Biochemist: The target is the RNA polymerase sigma factor sigX from Clostridia: MTDREFGKYMSAIAQGDRESLRAVYDEYLKLIFAVVYDTIRQREEAEDVTSEFFIKLYRIADSYKKGTGHKRWLVTIAKNMAIDRIRKIDREMLVDEMPERNEGKTMESQVVENLTLKQAVATLKPEEQEILDLKVVGGFTFKEIAEMKGRPIGTITWIYNQAIQKLRRCRL

The starting nanobody is: QLQLVESGGGLVQAGGSMRLSCAASGSILLDRMGWHRQAPGKQRELVAAIQGIFTDYDDSVKGRFTISRDNTKNTVYLQMNSLKVEDTAVYYCARADFSSPNYAYWGQGTQVTVSS

A model of the two together, with the target as the first chain:
């Protein structure tokens, strides 16, 4: 949806309109889950944070500044919530290292050549998966992704191409 | 593959109440879960659905039926009150992955019979 359309939905949500909240939820659920999951990598925790995101969005609906990049605003909030959740998990576990992100473990490229698409996606490195999700699910340009991640655009493009090459090797 | 198991159907008198249950394998937190029904000689129709905080009801059951879920048990419920003879049908639990518009997973169905 456009920034103008989103602004109208957010104004209606601030007035308590559930139909407008449903429209935003239906449009962005997949993107928000992808962003949260790219950070947390624990499915049930990512689902919880995704659910909490839309509750939070309802509470802060009046804080959206019209004419800004609404998808970037949404992704920023979701990413921050995911990071906060990981920090809470680590503190409660009293561990020296981050929880292992089992679903994101990579395999050697030679094995990827014989895998299904689902298995091939599982072999992507975390940053490869994140850039893929922002590009494909979020529809961001490489310039926008580079700005969001604080990385050179050539680096973002290279990482994206590595991810695509791994996926092209899988059996479809 | 995701599995769905319905229970709770049977025979009830008009004006009575009944609760259907649907146990799902795996988390249903983000998924769209629905109860559908098929009366003899009619097409299957959506009765009620739940996804996140959102519920939807067919106009014919609003105020009488309530869909709910227990995320710790991965179970969806349909509380049916003020039952009418026209509610007689086979009731199916259905599940759509949150990334898909279509109900891809269906239970075997449970018979609900409302006698006058």
């Amino acid at each position: 949806m456009t920034d103008r359309e989103f602004g109208k939905y957010m104004s209606a949500i601030a007035q308590g309109d559930r139909e407008s909240l449903r429209a935003v939820y239906d449009e962005y659920l997949k993107l928000i889950f992808a962003v949260v999951y790219d950070t947390i990598r624990q499915r049930e925790e990512a689902e919880d944070v995704t659910s909490e995101f839309f509750i939070k969005l309802y509470r802060i609906a009046d804080s959206y500044k019209k004419g800004t990049g609404h998808k970037r605003w949404l992704v920023t909030i979701a990413k921050n919530m995911a990071i906060d959740r990981i920090r809470k998990i680590d503190r409660e576990m009293l561990v020296d290292e981050m929880p292992e992100r089992n679903e994101g473990k990579t395999m050697e490229s030679q094995v990827v050549e014989n895998l299904t698409l689902k298995q091939a996606v599982a072999t992507l490195k975390p940053e490869e998966q994140e850039i893929l999700d922002l590009k494909v699910v979020g529809g961001f340009t490489f310039k926008e992704i580079a700005e969001m991640k604080g990385r050179p655009i050539g680096t973002i493009t290279w990482i994206y191409n590595q991810a695509i090459q791994k996926l092209r090797r899988c059996r479809l | 593959q995701l599995q769905l198991v319905e229970s709770g159907g049977g025979l009830v008198q008009a004006g009575g109440s009944m609760r259907l249950s649907c146990a799902a394998s795996g988390s249903i937190l983000l998924d769209r879960m629905g109860w559908h029904r098929q009366a003899p000689g009619k097409q299957r129709e959506l009765v009620a659905a739940i996804q996140g905080i959102f519920t939807d009801y067919d106009d014919s059951v609003k105020g009488r039926f309530t869909i709910s879920r227990d995320n710790t048990k991965n179970t969806v419920y349909l509380q049916m009150n003020s039952l009418k003879v026209e509610d007689t049908a086979v009731y199916y639990c259905a599940r759509a992955d949150f990334s898909s518009p279509n109900y891809a997973y269906w239970g075997q169905g449970t018979q609900v019979t409302v006698s006058s």

Structural biologist: All structures and outcomes here are computed predictions, with no binding measurements behind them.

Biochemist: For the first round, numbering each chain sequentially, is this binder improved by G52->F with D97->R?

Structural biologist: It appears so, with a large predicted gain. In CDR2, G52 only grazes target Y25, whereas phenylalanine rests against target Y25, F54 and I55, plausibly covering a hydrophobic patch that glycine leaves open. In CDR3, D97 has no stable partner, and arginine sits near the similarly charged target R43. Binder L30 also trades target F33 for S51, and binder I53 meets target R18. This round cannot separate the two mutations, and both carry forward.

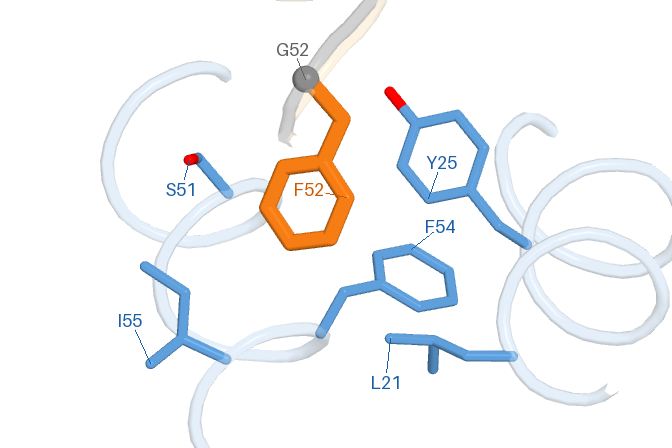
G52->F, with the old binder laid onto the new pose, shows the old residue in gray, the new in orange, and target Y25, F54 and I55 in blue. Dashes in these pictures mark polar contacts in a single prediction; some don't hold up in repeat predictions, and the text doesn't count them.

Biochemist: Consider R97->I. Does it raise, lower or preserve binding relative to the best design so far?

Structural biologist: It lowers predicted binding. Isoleucine removes the positive charge near target R43 but finds no lasting contact. Relieving repulsion ought to help, so the contacts don't explain this loss. R97 stays.

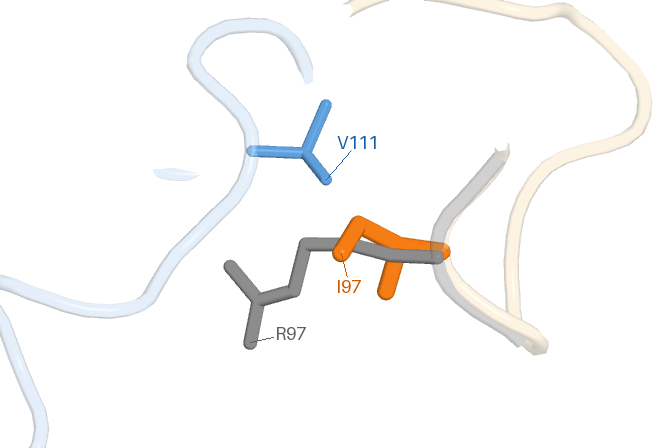
R97->I near target V111, with the old binder laid onto the new pose.

Biochemist: Would you expect F52->L to help this binder engage the target?

Structural biologist: No, it is predicted to hinder engagement greatly. Leucine keeps target Y25 and I55 and reaches S51, but loses target F54. The binder shifts, and its L29 leaves target E47 and D48. Hydrophobicity alone seems insufficient, perhaps because the patch needs a broad, flat ring.

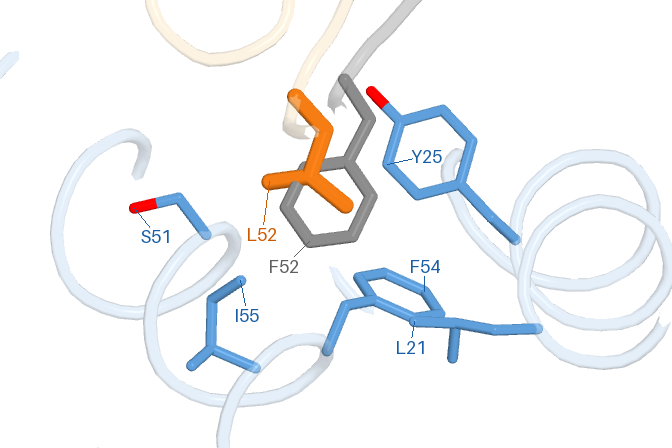
F52->L beside target Y25, S51, F54 and I55.

Biochemist: Can you tell me whether Q51->K improves or worsens binding?

Structural biologist: It worsens predicted binding sharply. Q51 in CDR2 lies against target Y25, and with lysine the binder cannot be placed reliably. A positive charge may be poorly accommodated where the neutral amide fits, though I have no trustworthy new contacts to confirm that.

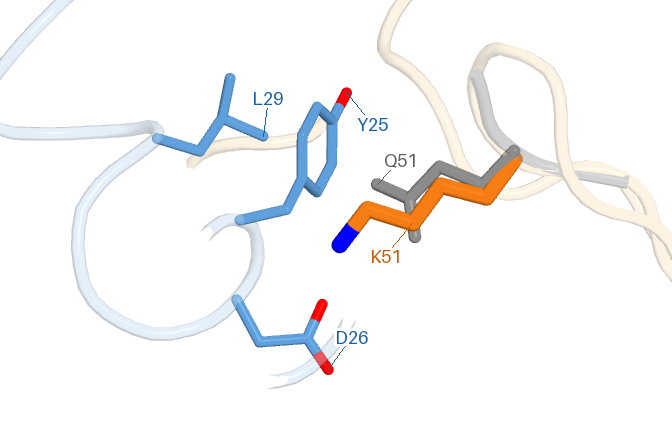
Q51->K near target Y25, D26 and L29, with the variant laid onto the earlier pose.

Biochemist: Does the F98->H variant weaken or strengthen the association?

Structural biologist: It weakens the modelled association greatly. F98 in CDR3 nestles against target L29, F33 and F140, while the histidine variant has no dependable pose. Histidine keeps a ring, but a smaller, more polar one, which probably suits these greasy neighbours poorly.

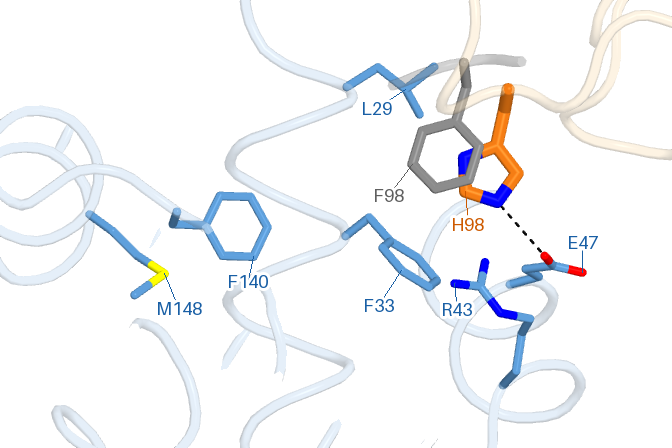
F98->H among target L29, F33, R43 and F140.

Biochemist: Is the binder improved by F52->M?

Structural biologist: It appears not; predicted binding is much worse. With methionine replacing the ring against target Y25, F54 and I55, no convincing complex emerges. As with leucine, I infer that a flexible hydrophobic chain cannot replace the shape of phenylalanine.

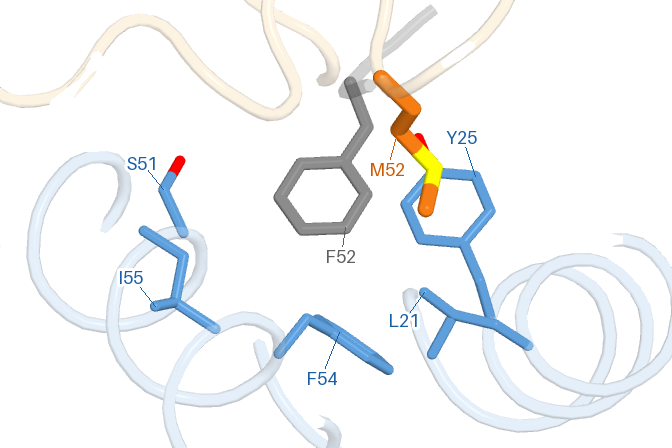
F52->M beside target Y25, F54 and I55.

Biochemist: Consider Q51->G together with R97->D. Does that raise, lower or preserve binding?

Structural biologist: It lowers predicted binding severely. Glycine removes the side chain that meets target Y25, and aspartate restores the starting negative charge at the position near target R43. That charge might look attractive, yet the binder's placement becomes uncertain. Either mutation, or both, could be responsible.

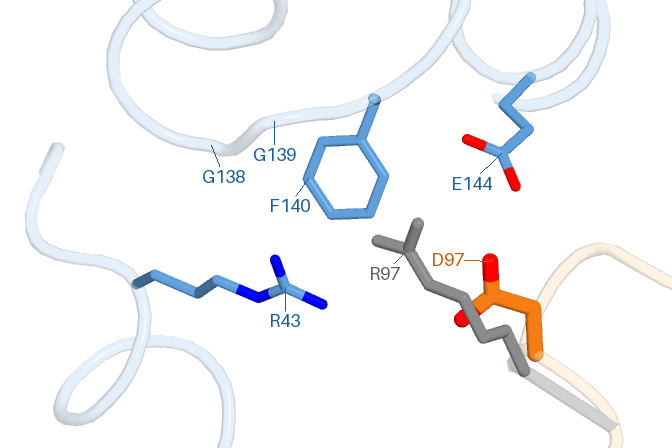
R97->D near target R43, F140 and E144, with the variant laid onto the earlier pose.

Biochemist: Would you expect L29->R in the binder to help it engage?

Structural biologist: No, predicted engagement seems unaffected. This CDR1 leucine touches target E47, D48 and S51. Arginine keeps the latter two and forms a salt bridge with D48, while binder I53 loses its packing against target R18. The gains and losses may cancel, and the best design so far keeps leucine.

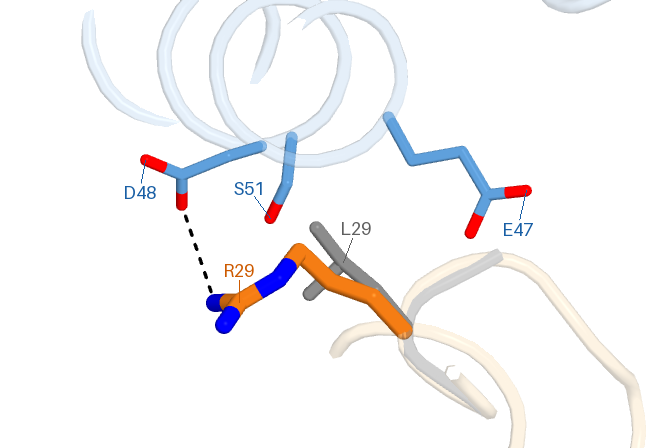
Binder L29->R beside target E47, D48 and S51, with the old binder laid onto the new pose.

Biochemist: Can you tell me whether R97->L with S99->P improves or worsens binding?

Structural biologist: Neither; the prediction looks neutral. Leucine has no consistent partner where arginine was near target R43. Proline, also in CDR3, gives up serine's contact with target F140 and just brushes K30. Binder F98 gains target K30 and a backbone hydrogen bond to R43, but binder L30 swaps target S51 for F33, and binder I53 loosens from target R18. A neutral pair can hide opposing effects; it isn't carried forward.

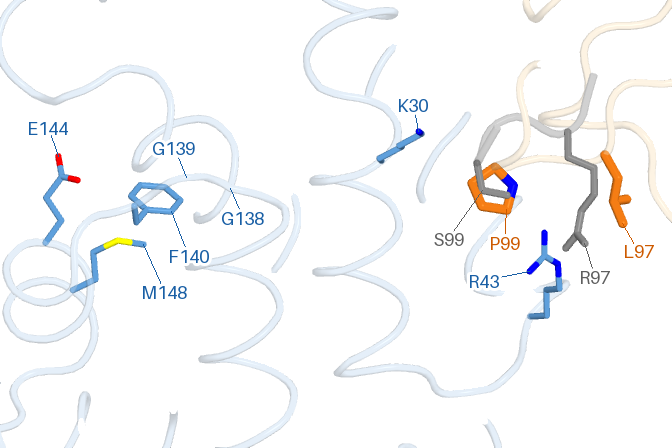
S99->P and R97->L near target K30, R43 and F140.

Biochemist: Does the variant with R32->E and T55->V weaken or strengthen the association?

Structural biologist: It weakens it greatly in the prediction. R32 in CDR1 sits near target R22, which T55 in CDR2 lightly touches. Reversing the charge could in principle turn repulsion into attraction, but the variant has no reliable pose. The old contacts don't explain that, and I can't blame either mutation alone.

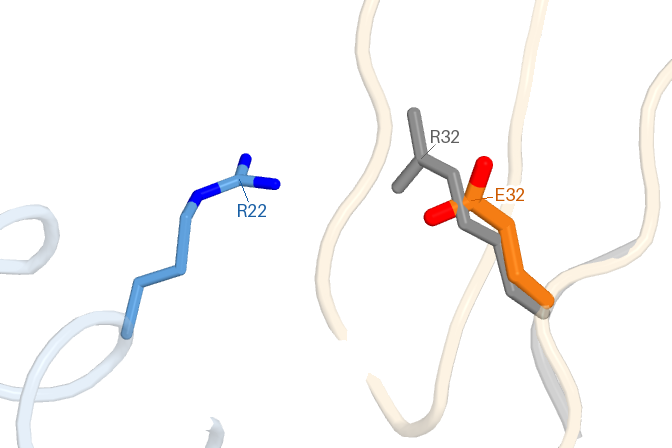
R32->E near target R22, with the variant laid onto the earlier pose.

Biochemist: Is the binder improved by F52->Y with S100->D?

Structural biologist: It appears not; computed binding falls steeply. Tyrosine adds a hydroxyl to the ring facing target Y25, F54 and I55. Aspartate adds a charge in CDR3, where S100 skims target K30 and E144. The resulting placement is uncertain. Burying the hydroxyl or putting an acid near E144 could each be costly, but neither is tested alone.

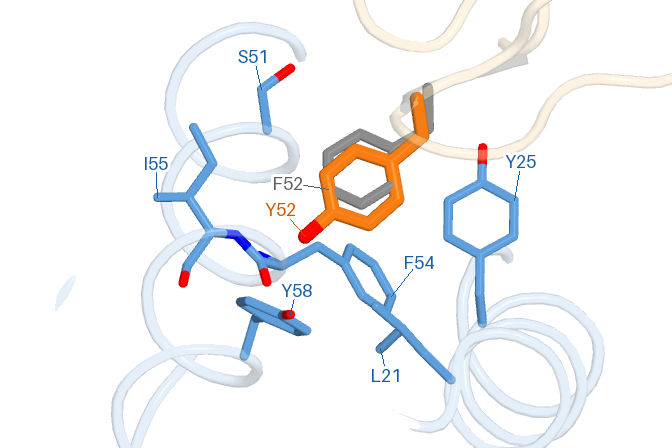
F52->Y beside target Y25, F54, I55 and Y58.

Biochemist: Consider F98->L. Does it raise, lower or preserve binding?

Structural biologist: It lowers predicted binding by a wide margin. Leucine still meets target L29 and F33 but no longer reaches F140. The binder moves, and its own L29 loses target D48. Together with the histidine result, this suggests that position 98 needs both aromatic bulk and a nonpolar surface.

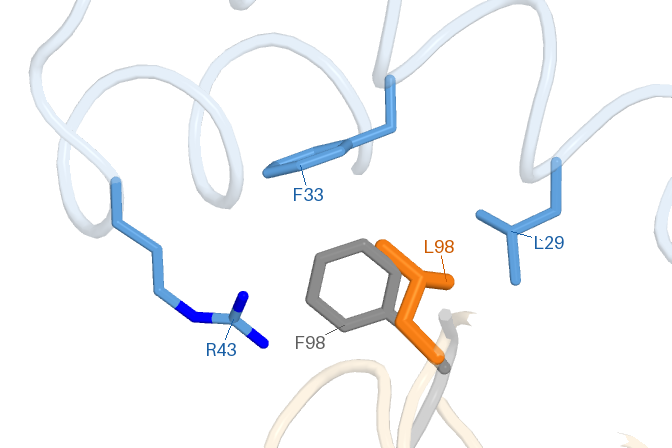
F98->L beside target L29, F33 and R43, with the old binder laid onto the new pose.

Biochemist: Would you expect S99->P alone to help the binder engage?

Structural biologist: Yes, it is predicted to help greatly. Proline loses serine's contact with target F140 and only grazes K30 and R43. The gains lie elsewhere: binder S27 meets target E44, binder L30 regains target F33, and binder F98 reaches target K30. Proline restricts the backbone, so it may hold CDR3 in a favorable shape. This also suggests that R97->L cancelled its benefit in the earlier pair. P99 joins F52 and R97 in the best design so far.

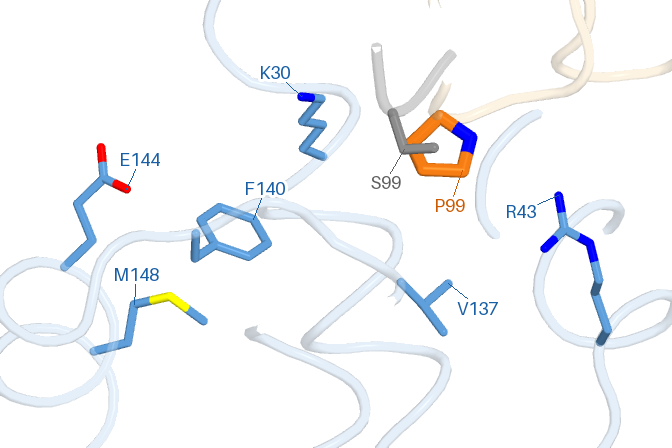
S99->P near target K30, R43 and F140.

Biochemist: On that background, can you tell me whether Q51->F with R97->L improves or worsens binding?

Structural biologist: It makes predicted binding far worse. Phenylalanine keeps glutamine's contact with target Y25 and adds R22. However, R97, still near target R43, now has a salt bridge with target E47, and leucine offers no stable contact in its place. Binder I53 gains a backbone hydrogen bond to target R18, while binder S27 loses target E44 and binder L30 loses target L29. The missing bridge may matter, though either mutation could contribute.

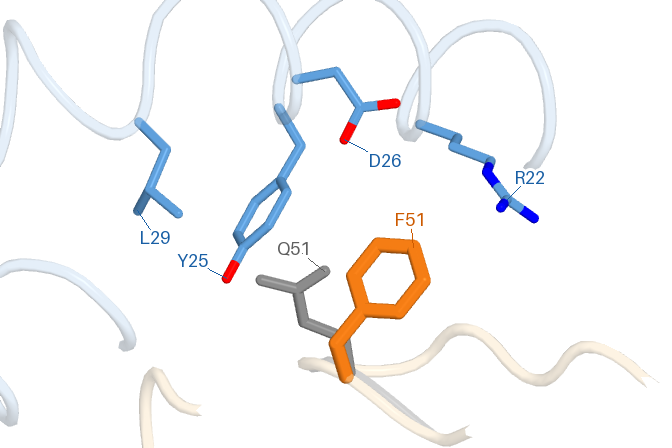
Q51->F beside target R22, Y25, D26 and L29.

Biochemist: Does the binder's F54->V variant weaken or strengthen the association?

Structural biologist: It weakens the modelled association drastically. This CDR2 ring spans L21, R22 and Y25 on a target helix, and with valine no credible arrangement is found. A short, branched side chain probably cannot cover the same surface.

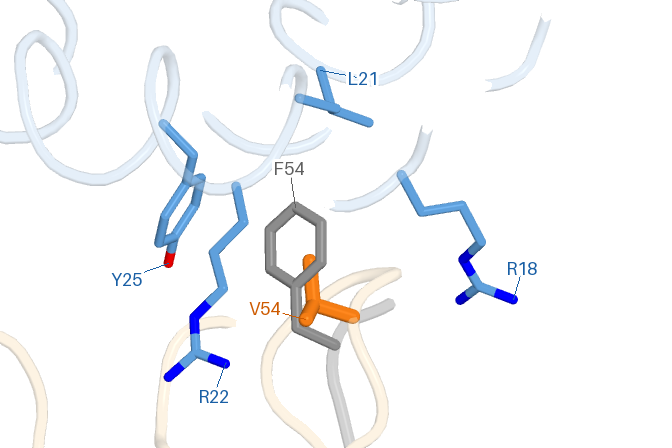
Binder F54->V beside target R18, L21, R22 and Y25.

Biochemist: Is the binder improved by L30->Q with D56->Q?

Structural biologist: It appears not; predicted binding drops heavily. L30 in CDR1 fits among target L29, F33, E47, T50 and S51. Glutamine stays against E47 and hydrogen bonds to its backbone and to target Y25 and S51, but abandons the hydrophobic partners. In CDR2, D56->Q removes a salt bridge with target R22 and replaces it with nothing lasting. Binder F52 picks up target S51. The new bonds apparently fail to repay the combined losses.

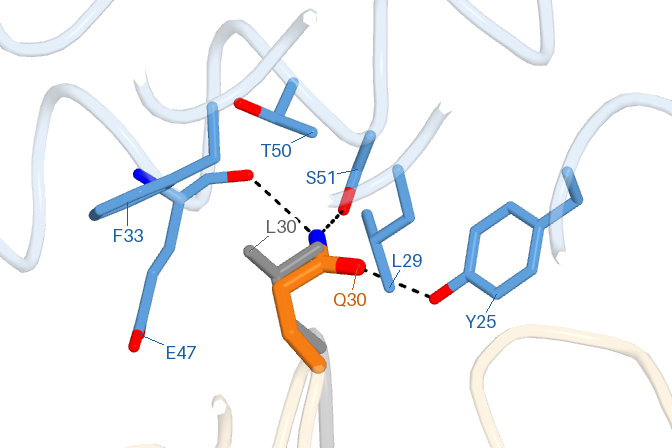
L30->Q among target Y25, L29, F33, E47 and S51.

Biochemist: Consider I53->L. Does it raise, lower or preserve binding?

Structural biologist: It preserves predicted binding. Both side chains make only glancing contact with target R18 and L21, so the branching of this CDR2 residue probably matters little. Isoleucine stays.

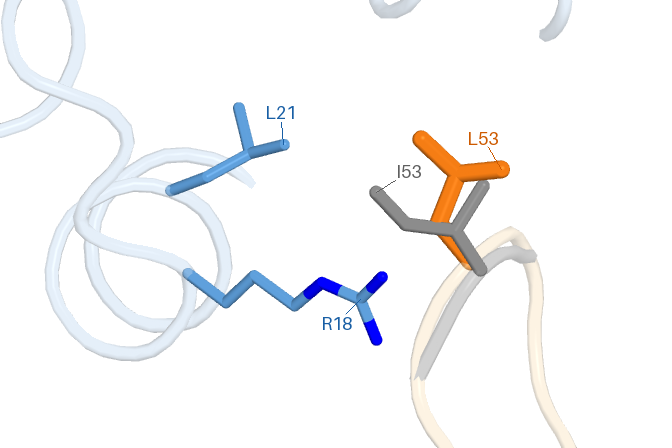
I53->L near target R18 and L21.

Biochemist: Which design comes out best overall?

Structural biologist: The one carrying G52->F, D97->R and S99->P, which has a confidently modelled interface and is predicted to bind far better than the start: QLQLVESGGGLVQAGGSMRLSCAASGSILLDRMGWHRQAPGKQRELVAAIQFIFTDYDDSVKGRFTISRDNTKNTVYLQMNSLKVEDTAVYYCARARFPSPNYAYWGQGTQVTVSS

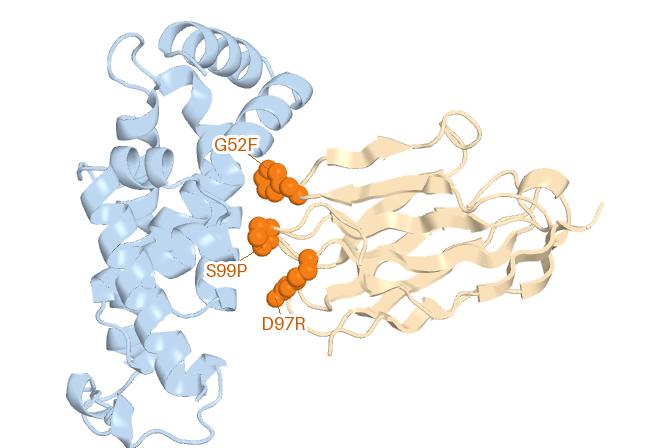
The whole final complex, with the target pale blue, the binder pale orange, and the side chains changed by G52->F, D97->R and S99->P as orange spheres.

Biochemist: What does this target want from a binder?

Structural biologist: The predictions favor hydrophobic coverage of its helices, with phenylalanine at three binder positions: 52 against target Y25, F54 and I55; 54 against target L21, R22 and Y25; and 98 against target L29, K30 and F33. They also favor glutamine at 51 beside target Y25, arginine at 97 within reach of target E47, and proline at 99, probably for loop shape. Binder L30's packing and binder D56's salt bridge with target R22 look worth keeping, although they are only changed together. Binder positions 29 and 53 are more forgiving, accepting arginine and leucine respectively.

The predictions argue against making those three phenylalanines smaller or more polar, putting lysine at 51, or replacing R97 with an aliphatic residue. They also advise caution about removing like charges or trading packing for hydrogen bonds, since neither yields a better design here.